User: The target is the sulfate transporter/antisigma-factor antagonist STAS from Bacillota.

Target sequence: MLNIKTERQKGKISFSLSGQFDMGTADILEDAVENEDLTGVQSIAFVLSKLEFIDSTGIGELIKYYRKFAGQGITMELINENPEIEEVLELIGVREIMAEN

Starting minibinder: MERVVDPLLMLFHAFAHAFDPEQAETEEIQLERRLERIFERFRVTEEQVDEIFEELEREIGEHGDEYVDFFLRTFRRAFRRYRRRARRR

The predicted pose of the binder on its target:
Amino acid sequence: MLNIKTERQKGKISFSLSGQFDMGTADILEDAVENEDLTGVQSIAFVLSKLEFIDSTGIGELIKYYRKFAGQGITMELINENPEIEEVLELIGVREIMAEN
Amino acid sequence: MERVVDPLLMLFHAFAHAFDPEQAETEEIQLERRLERIFERFRVTEEQVDEIFEELEREIGEHGDEYVDFFLRTFRRAFRRYRRRARRR
């Protein structure tokens, strides 16, 4: 199960993910993002520190949102303190993909 | 063997979302670098690579899809580069 806590500040939205981020739960993040009005938003953060699991669908969703937000001029951040999740991000090079543009 | 296929599939899906045929050269270079890192981390050998390729091809399905063909061609090129680099050591 995926749980999302959404926090808004001036010009910034933060989505904190906990639980399982995979093919069975990706639509939960999609719904949470769609529920937010992005007018005037300059940055979006996805906080992954409480994720227990991510699969290829979850990784693909992060890249999709990176591309979407970059096209809208919105900076995207991945914030993570879970070393197991960070190992997956590093193995695939997700942060490198986001930085190399 | 099967362990290396999982990160390869993750990479396949990540680049599918990002694939832009107008920037295919840039996409290819980025994908090659990620593939070489995976080959290095899992210490993929010449003996193993054909089996890995066949399993990957089985998982991602169809020949004829432009992105699938792009990915598989880039996979083979990346391994040649990885193998050449390993020999220089």

Reply: All structures and outcomes here are predicted rather than measured, and real binding may differ.

User: The first candidate changes the binder's aspartate 6 to glutamate, at a helix 1 position with no steady target contact. Is complex formation predicted to be favoured or disfavoured?

Reply: Neither; predicted formation is essentially unaffected. Glu6 keeps the charge and adds length, but finds no lasting partner either. The starting design remains the parent, the design on which swaps are made.

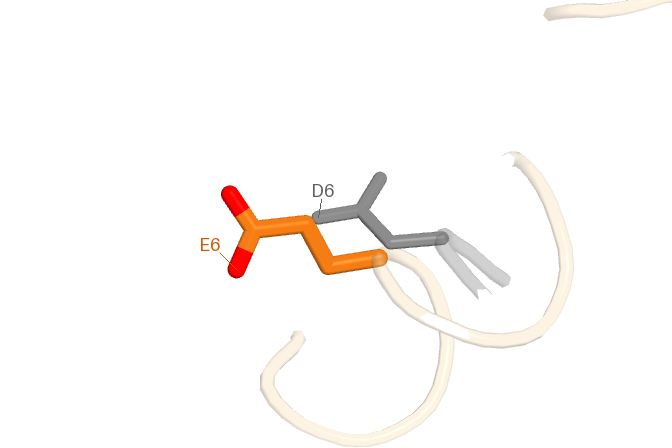
Aspartate 6 to glutamate, with the old side chain gray and the new one orange; target residues, blue in close-ups, are too distant to appear. These views use one predicted model apiece and draw its polar contacts as dashes; some don't hold up in repeat predictions, and the text doesn't count them.

User: Next come histidine 13 to aspartate and histidine 17 to asparagine, in helix 1. His13 grazes target Ser56, and His17 rests on target Gly60. Is this an improvement over the parent?

Reply: No, it's a predicted step backward. The binder cannot be placed confidently on the target, so neither swap can be singled out. Both are dropped.

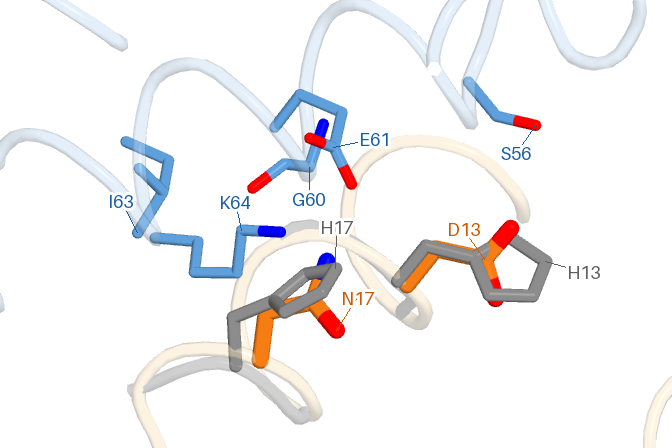
Histidine 13 to aspartate and histidine 17 to asparagine, overlaid on the parent's pose near target Ser56, Gly60 and Lys64.

User: I only have budget for predicted gains. Does arginine 34 to tyrosine qualify? In helix 2, Arg34 touches target Gly93 and forms salt bridges with target Glu96 and Glu100.

Reply: It doesn't; predicted binding is flat, so Arg34 stays. Tyr34 lies against target Ile63, Ile92, Gly93, Val94 and Ile97. Binder His17 gains target Thr57, while binder Phe15 loses target Ile97. The ring's broad packing may offset the lost salt bridges.

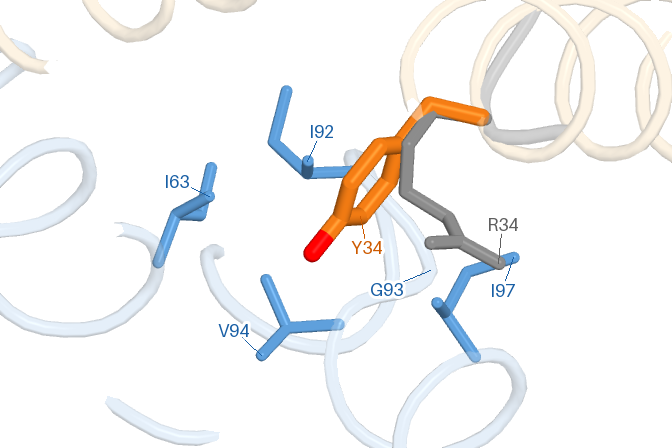
Arginine 34 to tyrosine, with the parent overlaid on the new pose near target Ile63, Ile92 and Ile97.

User: Claim: histidine 17 to glutamine, replacing the ring that rests on target Gly60, makes a better binder than the parent. Agree or disagree?

Reply: Agree, it is predicted to bind better and becomes the parent. Gln17 keeps target Gly60 and adds Ile63 and Lys64, perhaps because a flexible, neutral side chain fits this helix surface better. Binder Met1, Met10 and Ile38 also gain target Val88, Ile59 and Leu91, respectively, although binder Glu27 and Arg33 lose their salt bridges.

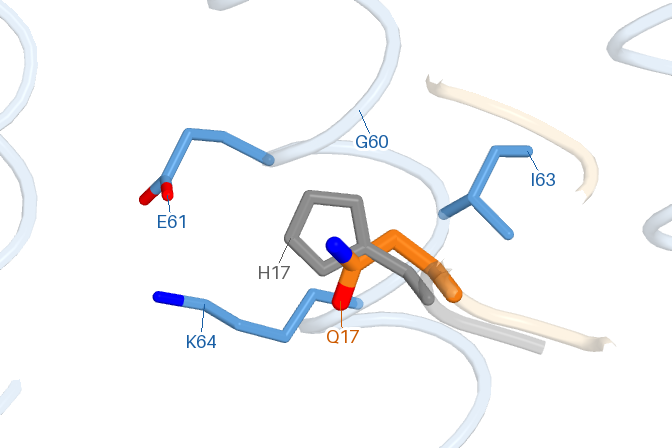
Histidine 17 to glutamine, beside target Gly60, Glu61, Ile63 and Lys64.

User: Binder His13 now sits against target Ser56. Is complex formation favoured or disfavoured by histidine 13 to asparagine?

Reply: Disfavoured in the prediction, so His13 stays. Asn13 adds a hydrogen bond to target Ser56, but binder Met10, Gln17 and Ile38 lose target Ile59, Ile63 and Leu91, respectively. That lost packing probably outweighs the new bond.

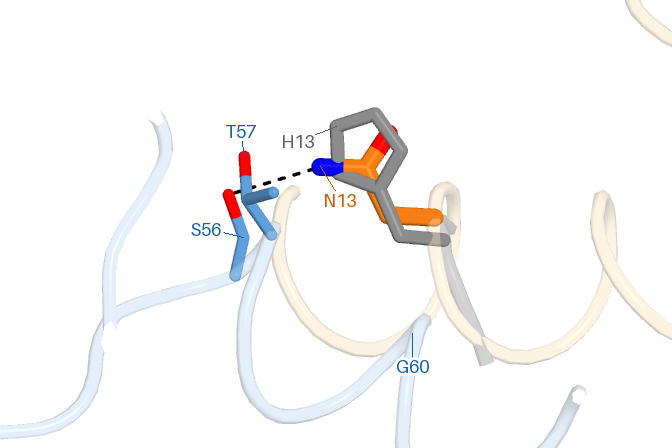
Histidine 13 to asparagine, beside target Ser56, Thr57 and Gly60.

User: Take arginine 34 to leucine with arginine 37 to leucine. Both helix 2 arginines pair with target Glu96, and Arg34 also with target Glu100. Does this improve on the parent?

Reply: No, it's an expected step backward, and the arginines stay. No reliable binding arrangement emerges. Removing both positive charges opposite an acidic patch is a plausible cause, though the swaps' effects cannot be separated.

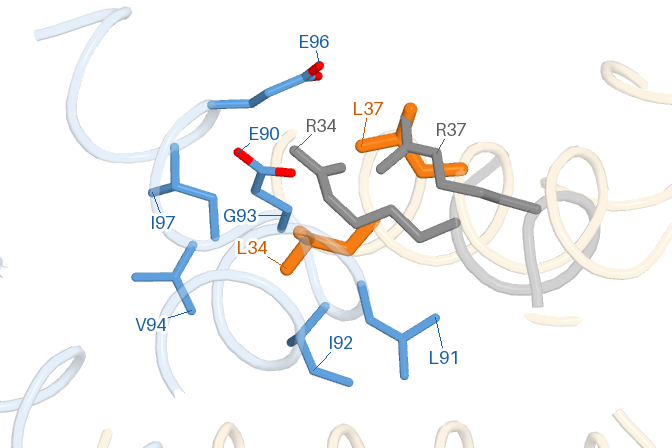
Arginine 34 to leucine and arginine 37 to leucine, near target Leu91, Glu96 and Ile97.

User: Binder Ala18, in helix 1, only brushes target Ile63 and Arg67. My budget covers only better binders. Does alanine 18 to valine qualify?

Reply: It qualifies; predicted binding rises sharply, making this the parent. Val18 nestles against target Arg67, Ile97 and Asn101, while binder Arg34 gains target Ile97 and binder Phe15 loses it. The extra methyl groups probably fill space that alanine leaves empty.

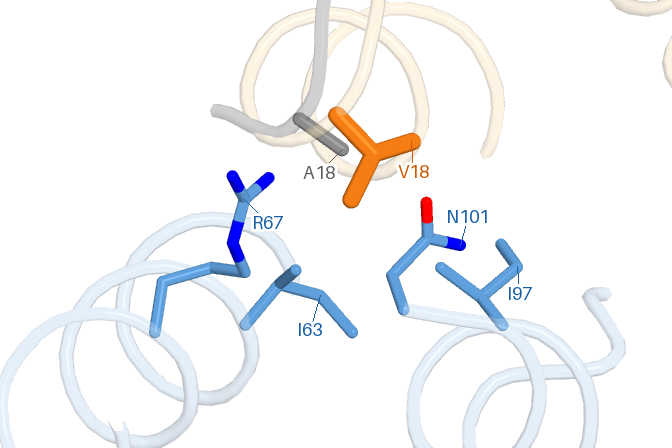
Alanine 18 to valine, among target Ile63, Arg67, Ile97 and Asn101.

User: In helix 1, Leu9 skims target Ser56, while Met10 contacts target Asp55, Ser56, Ile59, Val88 and Ile92. Claim: leucine 9 to isoleucine with methionine 10 to arginine beats the parent. Agree or disagree?

Reply: Disagree; it is predicted to bind far worse and is discarded. Its position on the target is uncertain. Forcing arginine's charge into a largely hydrophobic site seems the likelier problem, but neither swap is isolated.

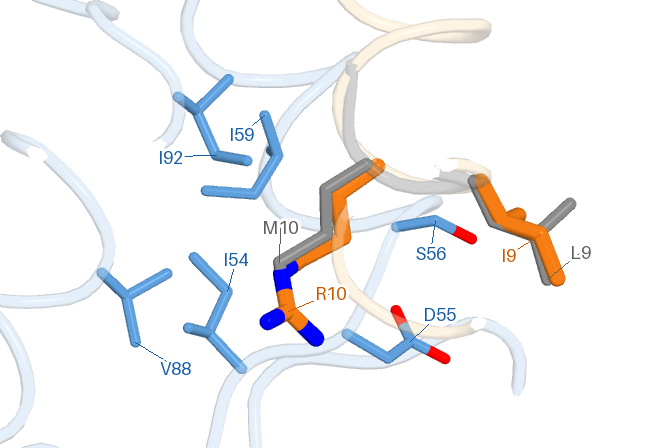
Leucine 9 to isoleucine and methionine 10 to arginine, overlaid on the parent's pose near target Ser56, Ile59, Val88 and Ile92.

User: Binder Arg34 now touches target Ile97 while pairing with target Glu96 and Glu100. Does arginine 34 to valine favour or disfavour the complex?

Reply: The complex is predicted to be strongly disfavoured, so the parent stands. Val34 touches target Gly93 and Ile97 but cannot form salt bridges. Helix 1 contacts shift too: binder Ala14 gains target Ser56 and Ile59, while binder Gln17 trades target Ile63 and Lys64 for a hydrogen bond to Ser56's backbone. Valine may be too small to compensate as tyrosine seems to in the starting design.

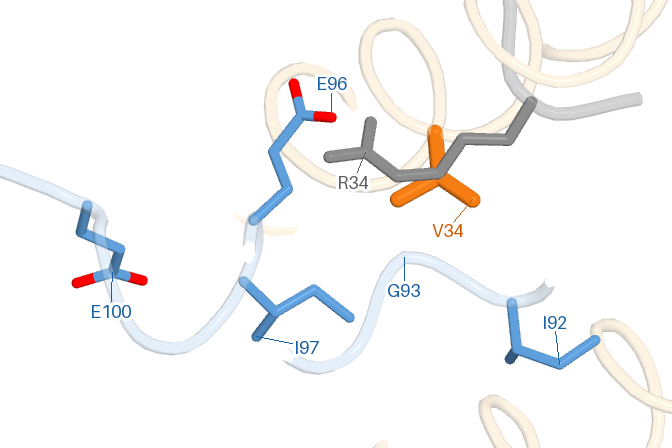
Arginine 34 to valine, near target Gly93, Glu96, Ile97 and Glu100.

User: Consider histidine 13 to methionine with arginine 41 to glutamine. His13 touches target Ser56; Arg41, in helix 2, pairs with target Glu87 and leans on target Leu91. Is this an improvement?

Reply: No, it's predicted to be on par, and neither swap is kept. Met13 and Gln41 preserve the packing on target Ser56 and Leu91. Either the lost salt bridge matters little here or methionine makes up for it.

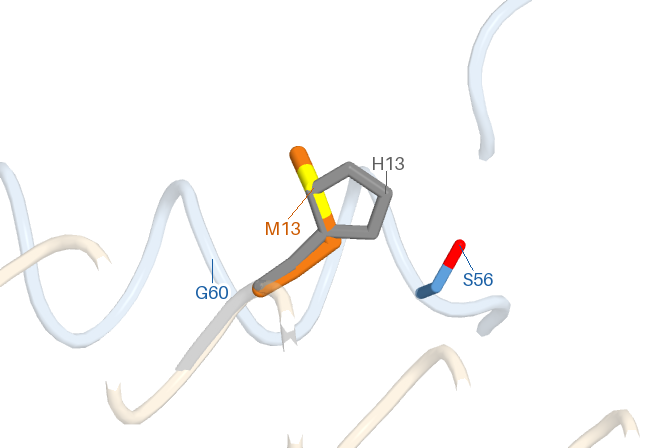
Histidine 13 to methionine, beside target Ser56 and Gly60.

User: Binder Val18 contacts target Arg67, Ile97 and Asn101. If I pay only for improvements, does valine 18 to glutamine qualify?

Reply: It doesn't; predicted binding falls steeply, and Val18 stays. Gln18 retains only target Arg67. Binder Arg34 gains target Ile92 but loses Ile97 and the Glu100 salt bridge. A longer, polar side chain probably fits poorly where a compact hydrophobic one sits well.

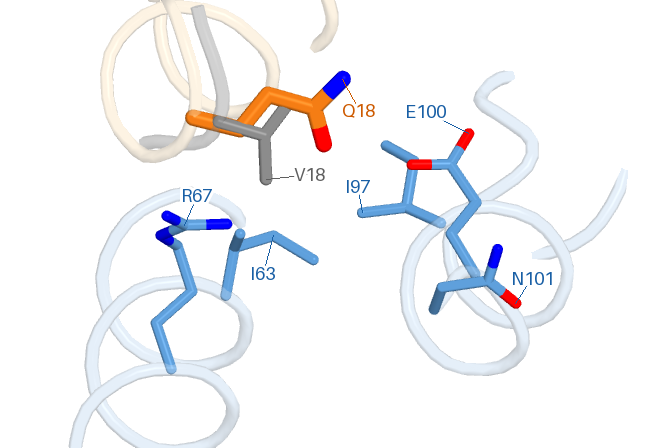
Valine 18 to glutamine, near target Arg67, Ile97, Glu100 and Asn101.

User: Leu11 in helix 1 touches target Ile92, while Arg33 in helix 2 has no steady partner. Claim: leucine 11 to tyrosine with arginine 33 to alanine binds better than the parent. Agree or disagree?

Reply: Disagree; predicted binding is far worse, with no dependable placement, so both are dropped. Tyrosine may crowd target Ile92, though a cost from losing the arginine cannot be excluded.

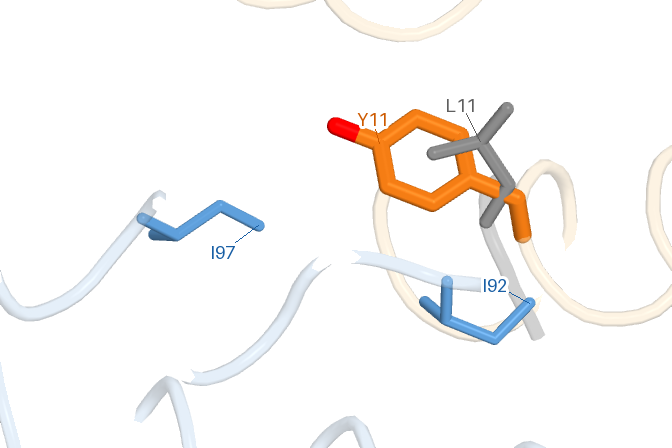
Leucine 11 to tyrosine, beside target Ile92 and Ile97.

User: Binder Arg41 still pairs with target Glu87 and touches target Leu91. Is complex formation favoured or disfavoured by arginine 41 to methionine?

Reply: Disfavoured, by prediction, and the parent is unchanged. Met41 keeps target Leu91 but loses the salt bridge. That loss may matter here because nothing offsets it, whereas the glutamine candidate has a polar replacement and a second swap.

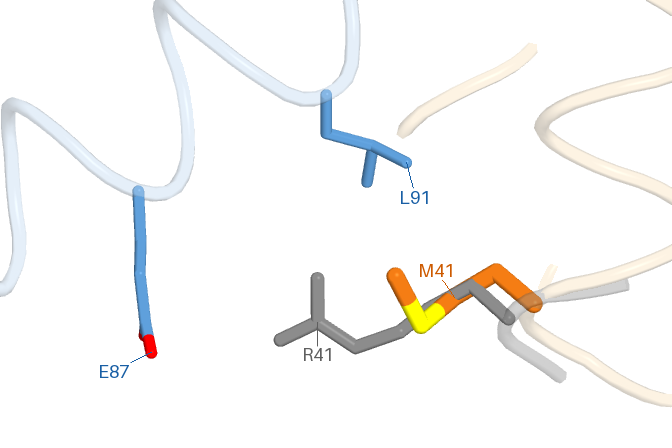
Arginine 41 to methionine, beside target Glu87 and Leu91.

User: Now proline 7 to aspartate with arginine 34 to tyrosine. Pro7, in helix 1, rests on target Leu91; Arg34 engages target Glu96, Ile97 and Glu100. Is this an improvement over the parent?

Reply: No, it's a large predicted step backward, with no trustworthy pose, and is set aside. Tyrosine alone is neutral in the starting design, which casts suspicion on aspartate's charge beside a hydrophobic leucine. The parent has since changed, however, so the blame is uncertain.

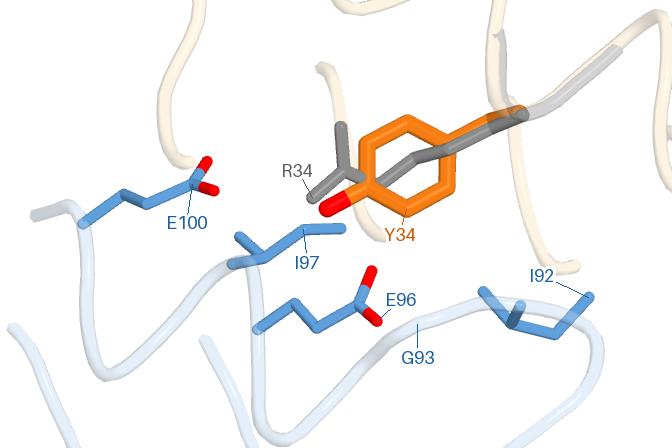
Arginine 34 to tyrosine, overlaid on the parent's pose near target Glu96, Ile97 and Glu100.

User: Does proline 7 to alanine with arginine 41 to histidine qualify for my improvements-only budget? Both old residues touch target Leu91, and Arg41 pairs with target Glu87.

Reply: It qualifies; predicted binding goes up, and both swaps enter the parent. Ala7 only grazes target Leu91 and Ile92, while His41 keeps target Leu91 without the salt bridge. These contacts don't explain the gain. Alanine may suit the helix better, but neither swap can take the credit alone.

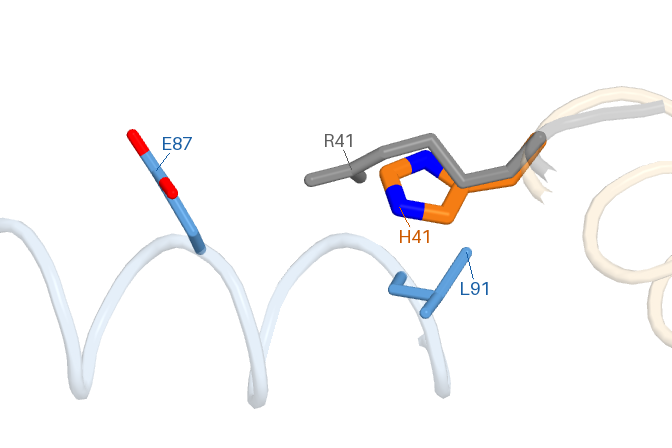
Arginine 41 to histidine, beside target Glu87 and Leu91.

User: Binder Arg34 still holds target Glu96, Glu100 and Ile97. Claim: arginine 34 to isoleucine gives a better binder. Agree or disagree?

Reply: Disagree; it is expected to bind far worse, so Arg34 stays. Ile34 touches target Ile92, Gly93 and Ile97. Binder Ala14 and Gln17 gain the same contacts as with valine, while binder Met1 and Met10 lose target Val88. Again, a short, branched side chain seems unable to repay the lost salt bridges.

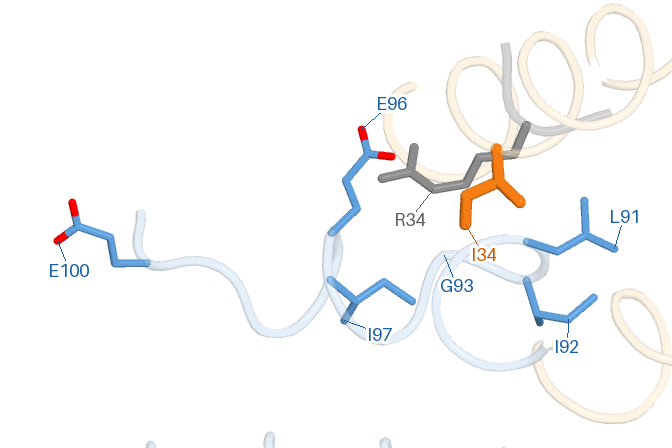
Arginine 34 to isoleucine, near target Ile92, Glu96, Ile97 and Glu100.

User: The binder's Tyr67, in helix 4, has no stable target contact. Does tyrosine 67 to phenylalanine favour or disfavour the complex?

Reply: Neither; predicted formation is about the same, and the swap is not kept. Phe67 makes no steady contact either, so the hydroxyl probably matters little to the interface.

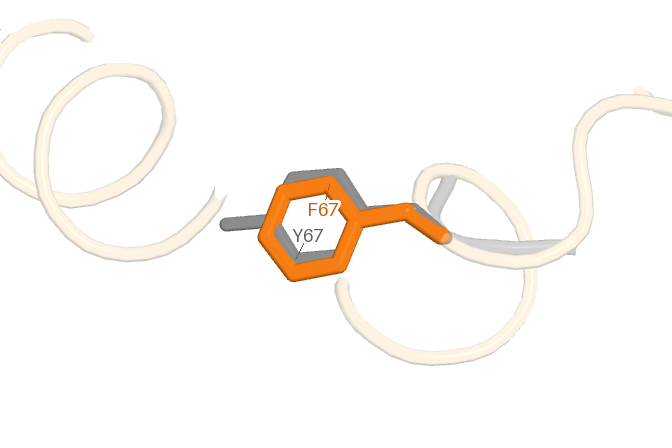
Tyrosine 67 to phenylalanine, with no target residue near enough to draw.

User: Binder His13 still rests on target Ser56. Is histidine 13 to asparagine an improvement on the present parent?

Reply: No, it's predicted to be on par, so His13 stays. Asn13 hydrogen-bonds to the side chain and backbone of target Ser56. Binder Arg37 moves its hydrogen bond from the backbone of target Glu90 to that of Leu91, losing its packing there. The losses seen with this swap in the earlier parent do not recur, which may explain why it is now tolerated.

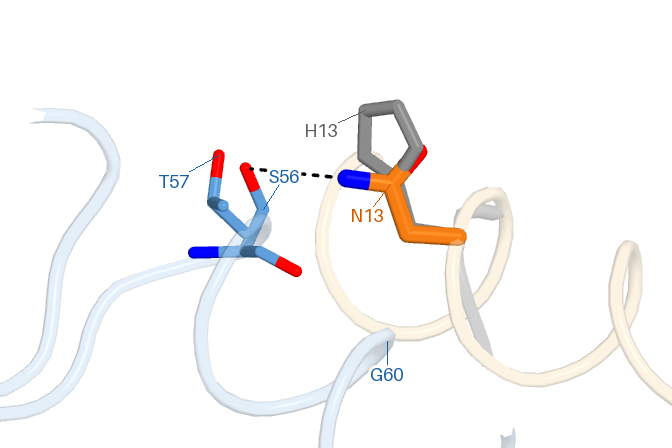
Histidine 13 to asparagine, near target Ser56, Thr57 and Gly60.

User: Which design is best overall, and what does this target want?

Reply: The best carries proline 7 to alanine, histidine 17 to glutamine, alanine 18 to valine and arginine 41 to histidine. It is predicted to bind far better than the start, with a confidently modelled interface.

Final sequence: MERVVDALLMLFHAFAQVFDPEQAETEEIQLERRLERIFEHFRVTEEQVDEIFEELEREIGEHGDEYVDFFLRTFRRAFRRYRRRARRR

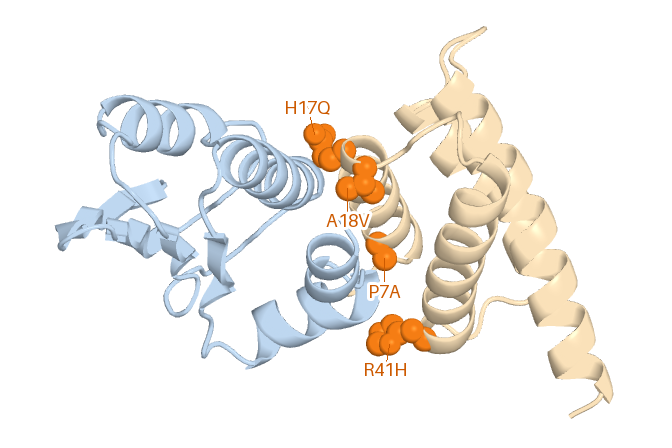
The final complex, with the target pale blue, the binder pale orange and side chains that differ from the start as orange spheres.

On binder helix 1, the predictions favour hydrophobic Met10 against target Ile59, Val88 and Ile92, with Leu11 alongside. They favour flexible, neutral Gln17 against target Ile63 and Lys64, and especially compact, hydrophobic Val18 against target Ile97 and Asn101.

On binder helix 2, they favour positive charge facing the target's acidic patch: Arg34 pairs with target Glu96 and Glu100, and Arg37 with target Glu96. Binder Arg37, Ile38, His41 and Phe42 surround target Leu91, with His41 favoured in combination with Ala7.

The predictions argue against valine or isoleucine at binder position 34, glutamine at 18 and methionine at 41. Paired swaps suggest, less firmly, avoiding charge at 7 or 10 and a bulky ring at 11. Conservative swaps away from the interface, and extra hydrogen bonds to target Ser56, bring no predicted gain.